A glutamate on a strand of the chaperone NapD is the most distinctive residue of this site, a negative charge sitting beside a patch of nonpolar side chains. The binder is a nanobody, numbered sequentially along its chain.

Target: MEEVHEEIHIAGILVQVRPEHAATVSRQVAAMPNAEVCAQGEGGKLVVVCESEGADAMLALLAAIRELPGVANVALVYQHAESRSAMEEEISDEADSTRVL

Starting nanobody: QVQLVESGGGLVRPGGSLRLSCAASGSALIFVFMGWYRQAPGKQRELVARITYLGRTRYADSVKGRFTISRDNAKNAVYLQMNSLKPEDTAVYYCNAGMLGADDPEYWGQGTQVTVSS

Modelled complex:
Amino acid sequence: MEEVHEEIHIAGILVQVRPEHAATVSRQVAAMPNAEVCAQGEGGKLVVVCESEGADAMLALLAAIRELPGVANVALVYQHAESRSAMEEEISDEADSTRVL
Amino acid sequence: QVQLVESGGGLVRPGGSLRLSCAASGSALIFVFMGWYRQAPGKQRELVARITYLGRTRYADSVKGRFTISRDNAKNAVYLQMNSLKPEDTAVYYCNAGMLGADDPEYWGQGTQVTVSS
């Protein structure tokens, strides 16, 4: 039986928090094993990167962030999913017939 | 105006080591992944290693156990420690990165030559 490996998912999200909760929410996100606060903007905005194996795990992670006390909104601003192995991805070879050093 | 600048390539004997570095020029950049590809004469370009913002890594089978990728998110830099080098590791090594929120999702460096020869 050939095992199907899950895709690697990467999401960038904008988390709007009530300003008085921004530090607490930042610490709570930093404690999550698959998320990190990348930047903090004005008005309680946090830019967060999330990574998961598979779409279901990503949805669960976003839901967990949305449920943190003080979080008013979570907006997806970047999404990327990779096949289970990027090394199996073919690279086009239609360049010239000679290799250049 | 993002530039990826590689350094650390050179000539080394089999069994030796090299450390490649790549840093992004620019401000306030978030790279969701950074990594290294290589292309040898007469061969297709191949992924060598990639690391995500949170530190998840992937390696080509041919380099597992010998190469280690790492990154410094504060400096927007990625590194490749290459140990136990073999002649078949000879190639031009290219830094590659994907930026959060960019319309053009990937950036490439100009490449640095690594030559492993006795």

That glutamate is the target's E51. The nanobody meets it with T52, Y53, L54 and R56 of its CDR2 loop, while CDR1 and CDR3 lie against the target's I10, C38 and Y78. All structures and binding effects here are computed, with a model scoring each interface, and none is measured. Each trial alters the current lead, initially the starting design.

## Trial 1

What happens with T52Y and R56Y in CDR2, plus G101I in CDR3?

Result: The variant is inferior by the score. T52 gives up its hydrogen bond to the target's E51, and R56 its salt bridges to E51 and E53. In a shifted pose, Y52 reaches the target's I10, H80 and E82, Y56 rests on I8, and I101 grazes V77. These contacts apparently cannot replace the polar network.

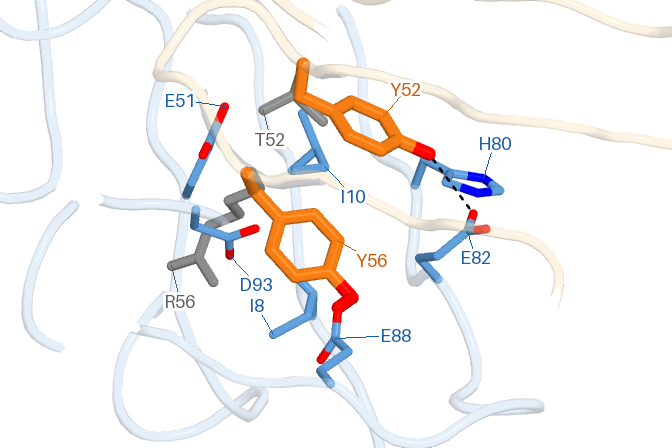
R56Y and T52Y near target I8, E51 and E82, with the old binder overlaid on the new pose; old side chains are gray, new ones orange and target residues blue. Each close-up shows one of several predicted models, with close polar atoms joined by dashes; some don't hold up in repeat predictions, and the text doesn't count them.

## Trial 2

How do Y53F in CDR2 and M99F in CDR3 fare?

Result: The modelled interaction gets weaker. Without the hydroxyl, F53 still touches the target's C38 and V49 but loses E36 and the backbone hydrogen bond to E51. F99, like methionine, only skims target Y78. The pose moves, and although the binder's R50 gains a salt bridge to E51, R56 loses both of its own.

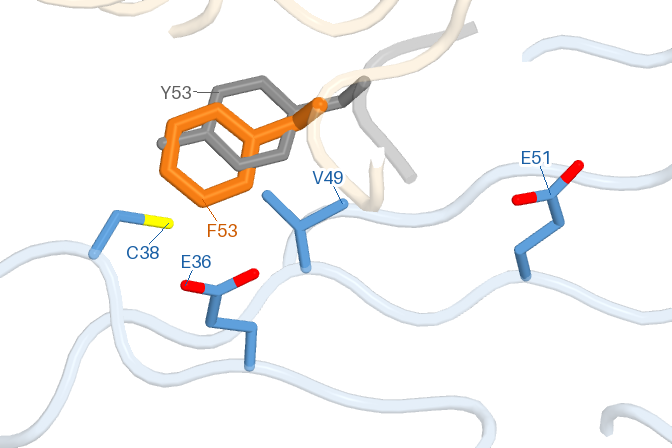
Y53F beside target E36, C38, V49 and E51.

## Trial 3

Can CDR2 take R50Y, Y53F and R56I together?

Result: This design is far inferior by the score, with no reliable pose. The two arginines form salt bridges in the current lead, R50 with the target's E82 and R56 with E51 and E53. Removing both plausibly leaves this acidic surface without partners, though Y53F may contribute.

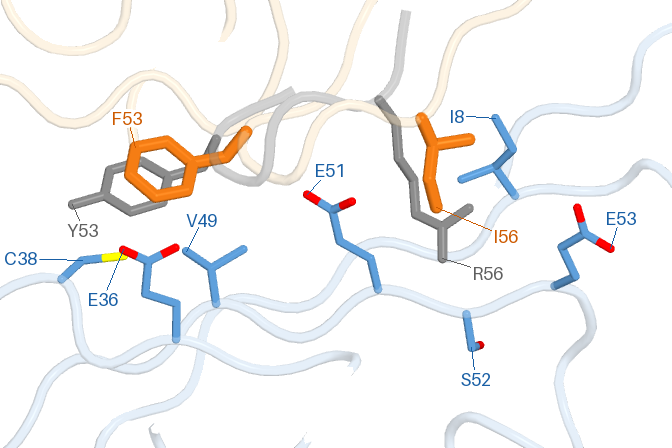
Y53F and R56I with target E36, E51 and E53.

## Trial 4

What about L54I and R56S in CDR2, with L100Y in CDR3?

Result: The modelled interaction becomes much weaker, and the binder cannot be placed with confidence. L54 normally lies across the target's N34, A35, E36 and E51, and L100 against Y78. Isoleucine branches closer to the backbone, serine lacks arginine's reach and charge, and tyrosine adds bulk. Any of these could be responsible.

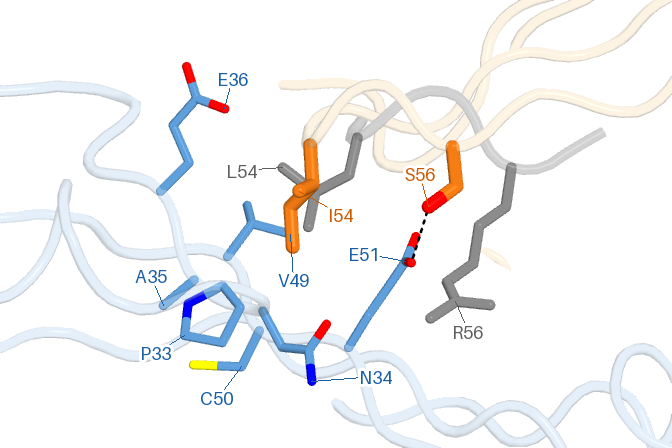
L54I and R56S near target N34, A35, E36 and E51.

## Trial 5

What follows from neutralizing two CDR3 acids with D104G and E106Q?

Result: The design is superior by the score and becomes the current lead. Neither acid has a lasting target contact. Afterwards, G104 brushes the target's Y78, Q106 remains uninvolved, and the binder's framework Y37 gains contact with target I91. Shedding negative charge may ease repulsion from an acidic target, but the two swaps share the credit.

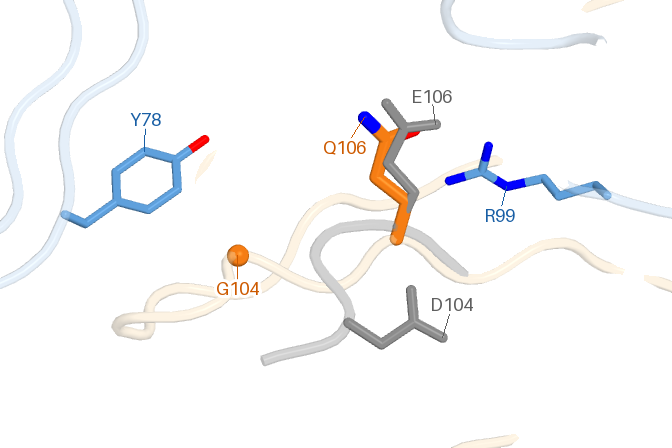
D104G and E106Q with target Y78 and R99, the old binder overlaid on the new pose.

## Trial 6

Does R58Q, alone in CDR2, make a difference?

Result: It makes the modelled interaction weaker. In the current lead, R58 lies against the target's R84 and M87, whereas the shorter, neutral glutamine keeps only M87. Arginine's length probably helps, and so may its charge near the target's acids.

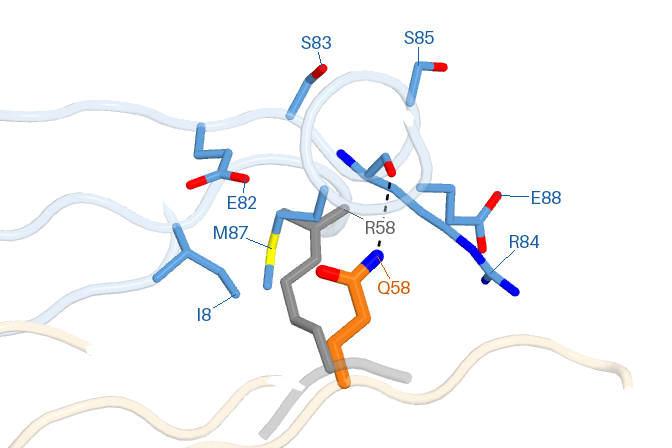
R58Q near target R84, M87 and E88.

## Trial 7

How does Y53I in CDR2 do alongside G104N in CDR3?

Result: By the score, it is far inferior, and no dependable pose emerges. Y53 spreads its ring over the target's E36, C38 and V49, a surface isoleucine may be unable to cover. G104 makes only a glancing contact with target Y78, but asparagine could restrict the loop, so the cause stays open.

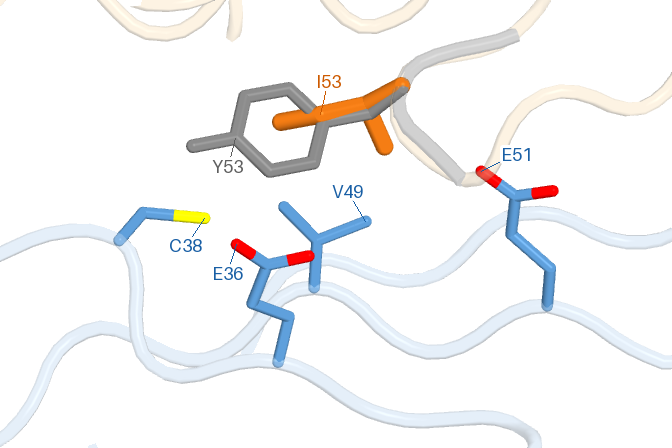
Y53I, laid onto the earlier pose, with target E36, C38 and V49.

## Trial 8

What if each CDR gets one swap: F33L, R58K and L100M?

Result: A weaker modelled interaction follows. The pose shifts, and L33 meets the target's I10, Y78 and H80, where phenylalanine only grazes Y78. K58 trades target R84 for A86 and a hydrogen bond to the S83 backbone, while M100 leaves Y78 for I91. Here new contacts, even with the positive charge preserved, do not make a better design.

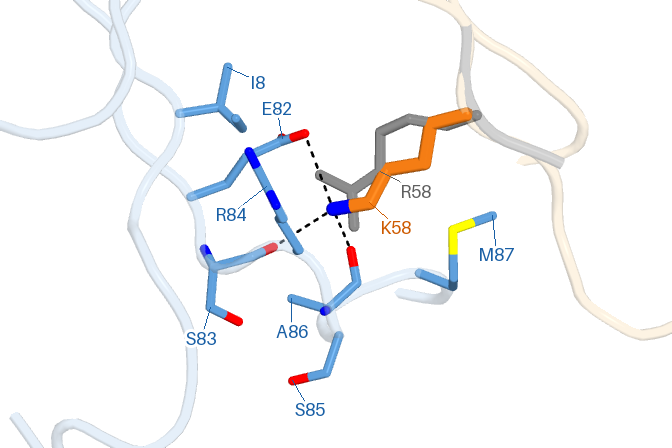
R58K beside target S83, R84, A86 and M87.

## Trial 9

Where do two aromatics, R50Y in CDR2 and G101W in CDR3, take the design?

Result: It ends up inferior by the score. Y50 keeps contact with the target's M87 and adds I8, but cannot form arginine's salt bridge to E82. W101 leans on target V77, which glycine hardly touches. The lost charge pair is a likely cost, although tryptophan's bulk may also matter.

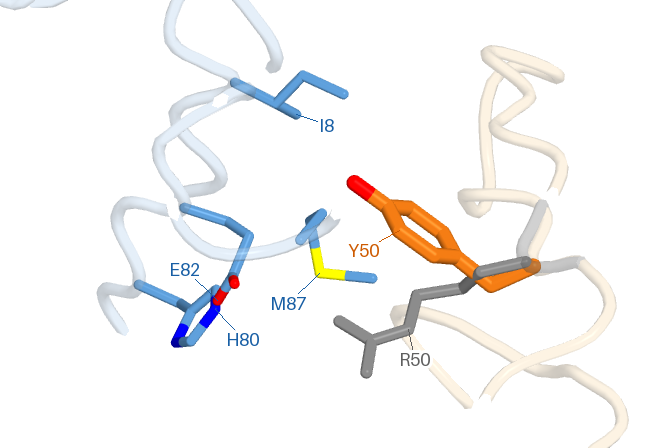
R50Y among target I8, H80, E82 and M87.

## Trial 10

What comes of I30Y in CDR1 with T52M in CDR2?

Result: The modelled interaction gets far weaker, leaving no trustworthy pose. I30 sits against the target's C38, while T52 touches I10 and hydrogen-bonds to E51. Methionine has no hydroxyl to offer that carboxylate, and tyrosine may crowd the space beside C38.

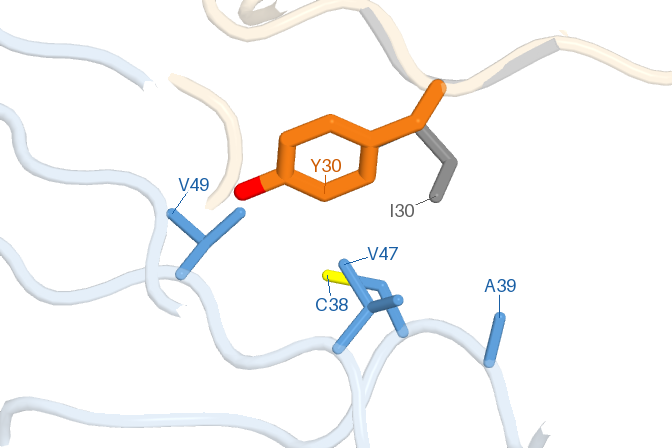
I30Y, laid onto the earlier pose, near target C38, V47 and V49.

## Trial 11

How do the smaller side chains of R56T in CDR2 and L100V in CDR3 perform?

Result: They prove far inferior by the score, and the placement is uncertain. Threonine cannot reproduce R56's salt bridges to the target's E51 and E53 and may fall short of N34, its hydrogen-bond partner. Valine may likewise lose leucine's reach to target Y78.

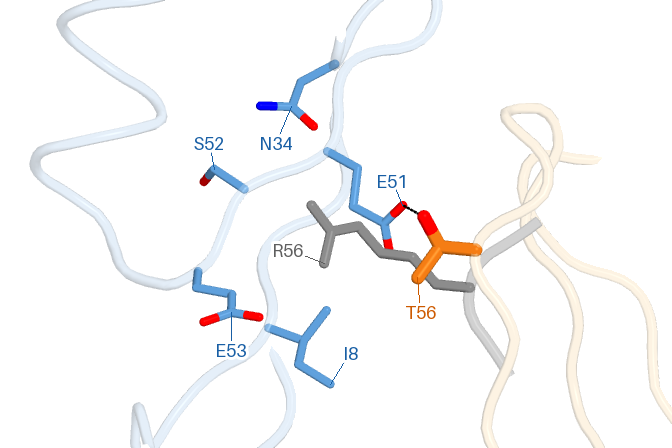
R56T with target N34, E51 and E53.

## Trial 12

What does L54Q do on its own in CDR2?

Result: This single swap makes the modelled interaction much weaker, with no credible pose. L54 covers the target's N34, A35, E36 and E51 while its backbone hydrogen-bonds to E51. Glutamine has the same backbone, which points to the side chain: leucine's shape and nonpolar surface probably seat the loop, even among polar neighbours.

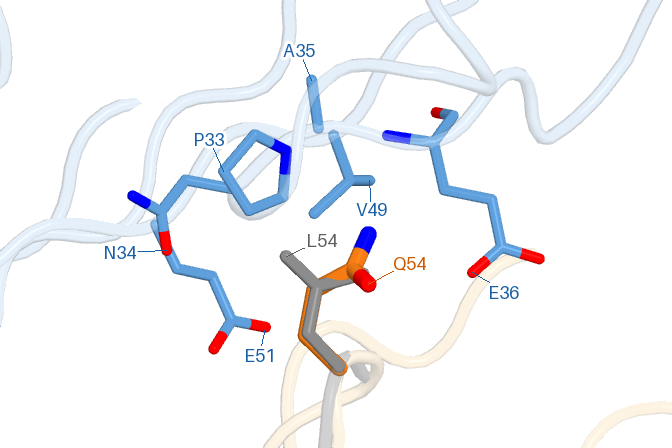
L54Q, laid onto the earlier pose, beside target N34, A35, E36 and E51.

## Trial 13

And if R56A alone trims a CDR2 side chain to a methyl group?

Result: The variant is inferior by the score. Alanine just brushes the target's I8 and E51, losing the hydrogen bond to N34 and both salt bridges. The pose shifts, and the binder's Y37 leaves target I91. This isolates a contribution from R56, most likely through its long reach and positive charge.

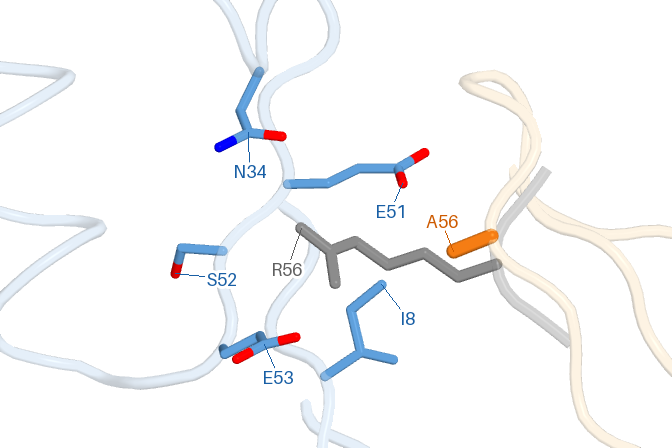
R56A near target I8, N34, E51 and E53.

## Trial 14

What is the effect of I30L, L54F and Q106L, one in each CDR?

Result: The modelled interaction is far weaker, and no pose is convincing. Q106 has no stable target contact to lose, while I30L reshapes the side chain beside the target's C38. Given trial 12, L54F is a natural suspect, since a rigid ring may fit poorly over target A35 and E36, but it is not isolated.

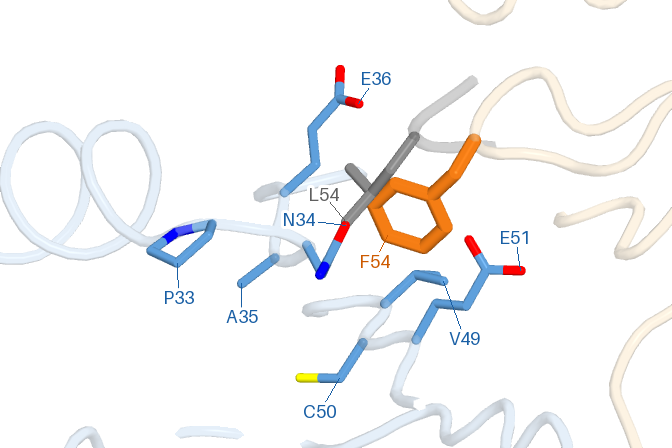
L54F with target N34, A35, E36 and E51.

## Trial 15

How does the interface respond to R50Y and Y53M in CDR2, with G101L in CDR3?

Result: The design comes out far inferior by the score and lacks a reliable pose. It removes both the charge that pairs with the target's E82 and the ring that covers C38 and V49. Leucine also adds bulk where glycine skims target V77 and Y78. The individual costs cannot be separated.

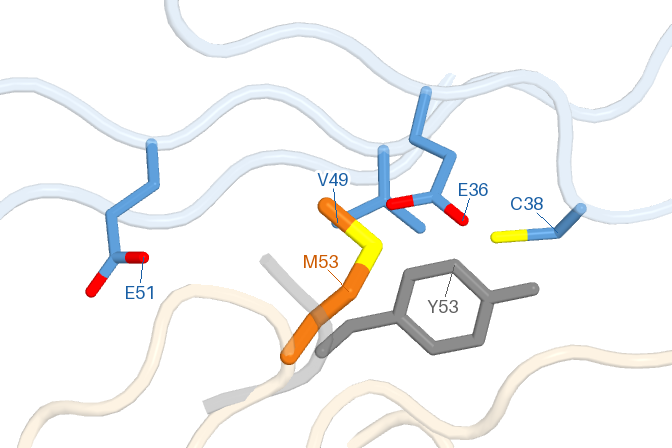
Y53M near target E36, C38, V49 and E51.

## Trial 16

What about G101S by itself in CDR3?

Result: The modelled interaction gets stronger, and this design becomes the current lead. Serine touches the target's V77 and Y78 as lightly as glycine does. The gain appears next door, where the binder's L100 adds target G12 and V47 to its contact with Y78. A small side chain may steady the loop without crowding it.

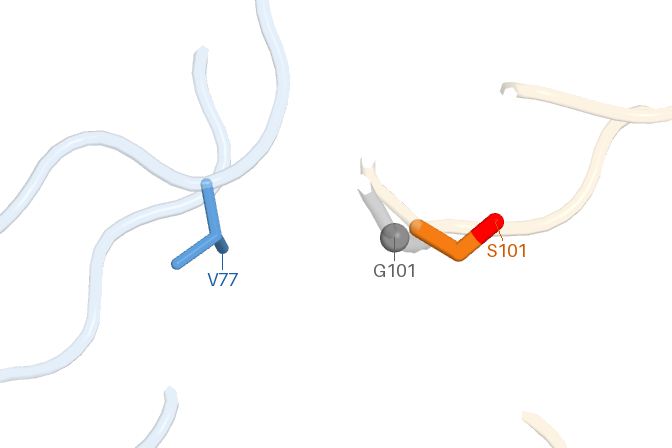
G101S beside target V77.

## Trial 17

What happens when T52E and L54F in CDR2 join S101F in CDR3?

Result: The score marks this design as far inferior, and its pose is unresolved. T52E replaces a hydrogen-bond donor to the target's E51 with a like charge, which should repel it. The two phenylalanines add bulk over target A35 and beside V77, and either could compound the problem.

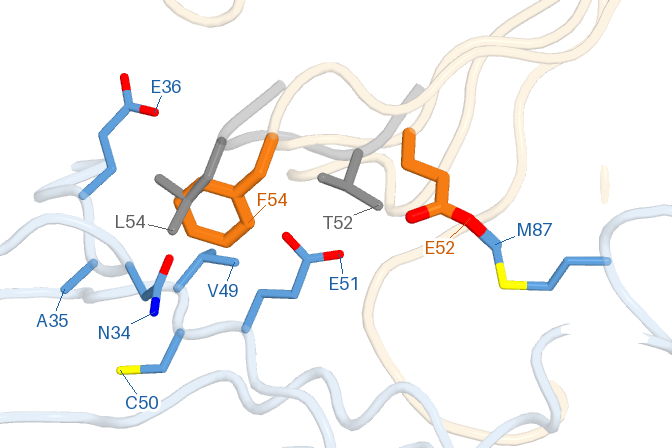
L54F and T52E near target A35, E36 and E51.

## Trial 18

How do V32P in CDR1 and L100F in CDR3 work out?

Result: The modelled interaction gets much weaker, without a dependable pose. V32 rests on the target's I10 and Y78, and L100 fits against G12, V47 and Y78. Proline may distort one loop and phenylalanine overfill the space beneath the other, disturbing the same patch from two sides.

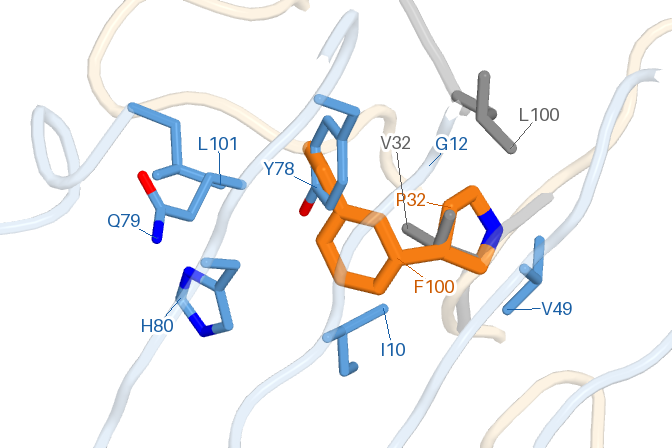
L100F and V32P, laid onto the earlier pose, near target I10, G12 and Y78.

## Trial 19

What do A28G in CDR1 and G98T and M99L in CDR3 bring?

Result: The design is superior by the score and takes over as the current lead. Position 28 stays clear of the target, T98 gains a light touch on target Y78, and L99 grazes it as methionine does. Elsewhere, the binder's F33 settles onto target I10 and H80, while R58 leaves M87. The swapped residues' own contacts explain little, so the benefit may lie in loop shape.

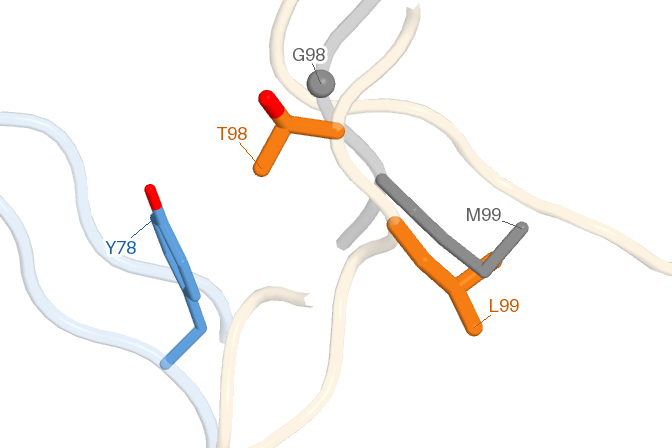
M99L and G98T near target Y78.

## What the target wants

The overall best design carries A28G, G98T, M99L, G101S, D104G and E106Q. It is far superior to the start by the score, and its interface is predicted with confidence.

Final nanobody: QVQLVESGGGLVRPGGSLRLSCAASGSGLIFVFMGWYRQAPGKQRELVARITYLGRTRYADSVKGRFTISRDNAKNAVYLQMNSLKPEDTAVYYCNATLLSADGPQYWGQGTQVTVSS

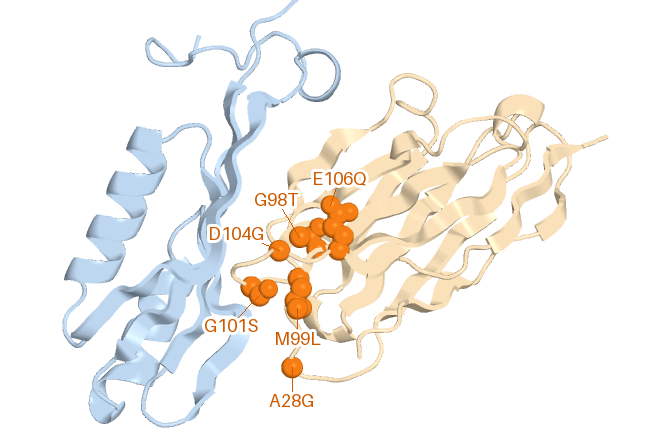
The final complex, with the target pale blue, the binder pale orange and the side chains that differ from the start as orange spheres.

The predictions favor leaving CDR2 intact around the target's E51. There the binder uses a small hydroxyl side chain at T52, an aromatic ring at Y53, a nonpolar leucine at L54 and a long positive side chain at R56, which also reaches target N34 and E53. The binder's R50 and R58 pair with target E82 and E88 in the final model. Single swaps support L54, R56 and R58 directly, while the other preferences rest on combinations.

On the nonpolar patch, the predictions favor close-fitting hydrophobic residues: the binder's I30 on target C38 and V47, V32 on I10 and Y78, F33 on I10 and H80, and L100 on G12, V47 and Y78. They also favor a less acidic CDR3 with a small residue at 101, next to the backbone hydrogen bond between binder A102 and target V77. They argue against removing the CDR2 arginines, placing an acid beside target E51, or adding bulk at binder positions 52, 54, 100 and 101. The gains come from residues with little direct contact, which probably help their neighbours sit better.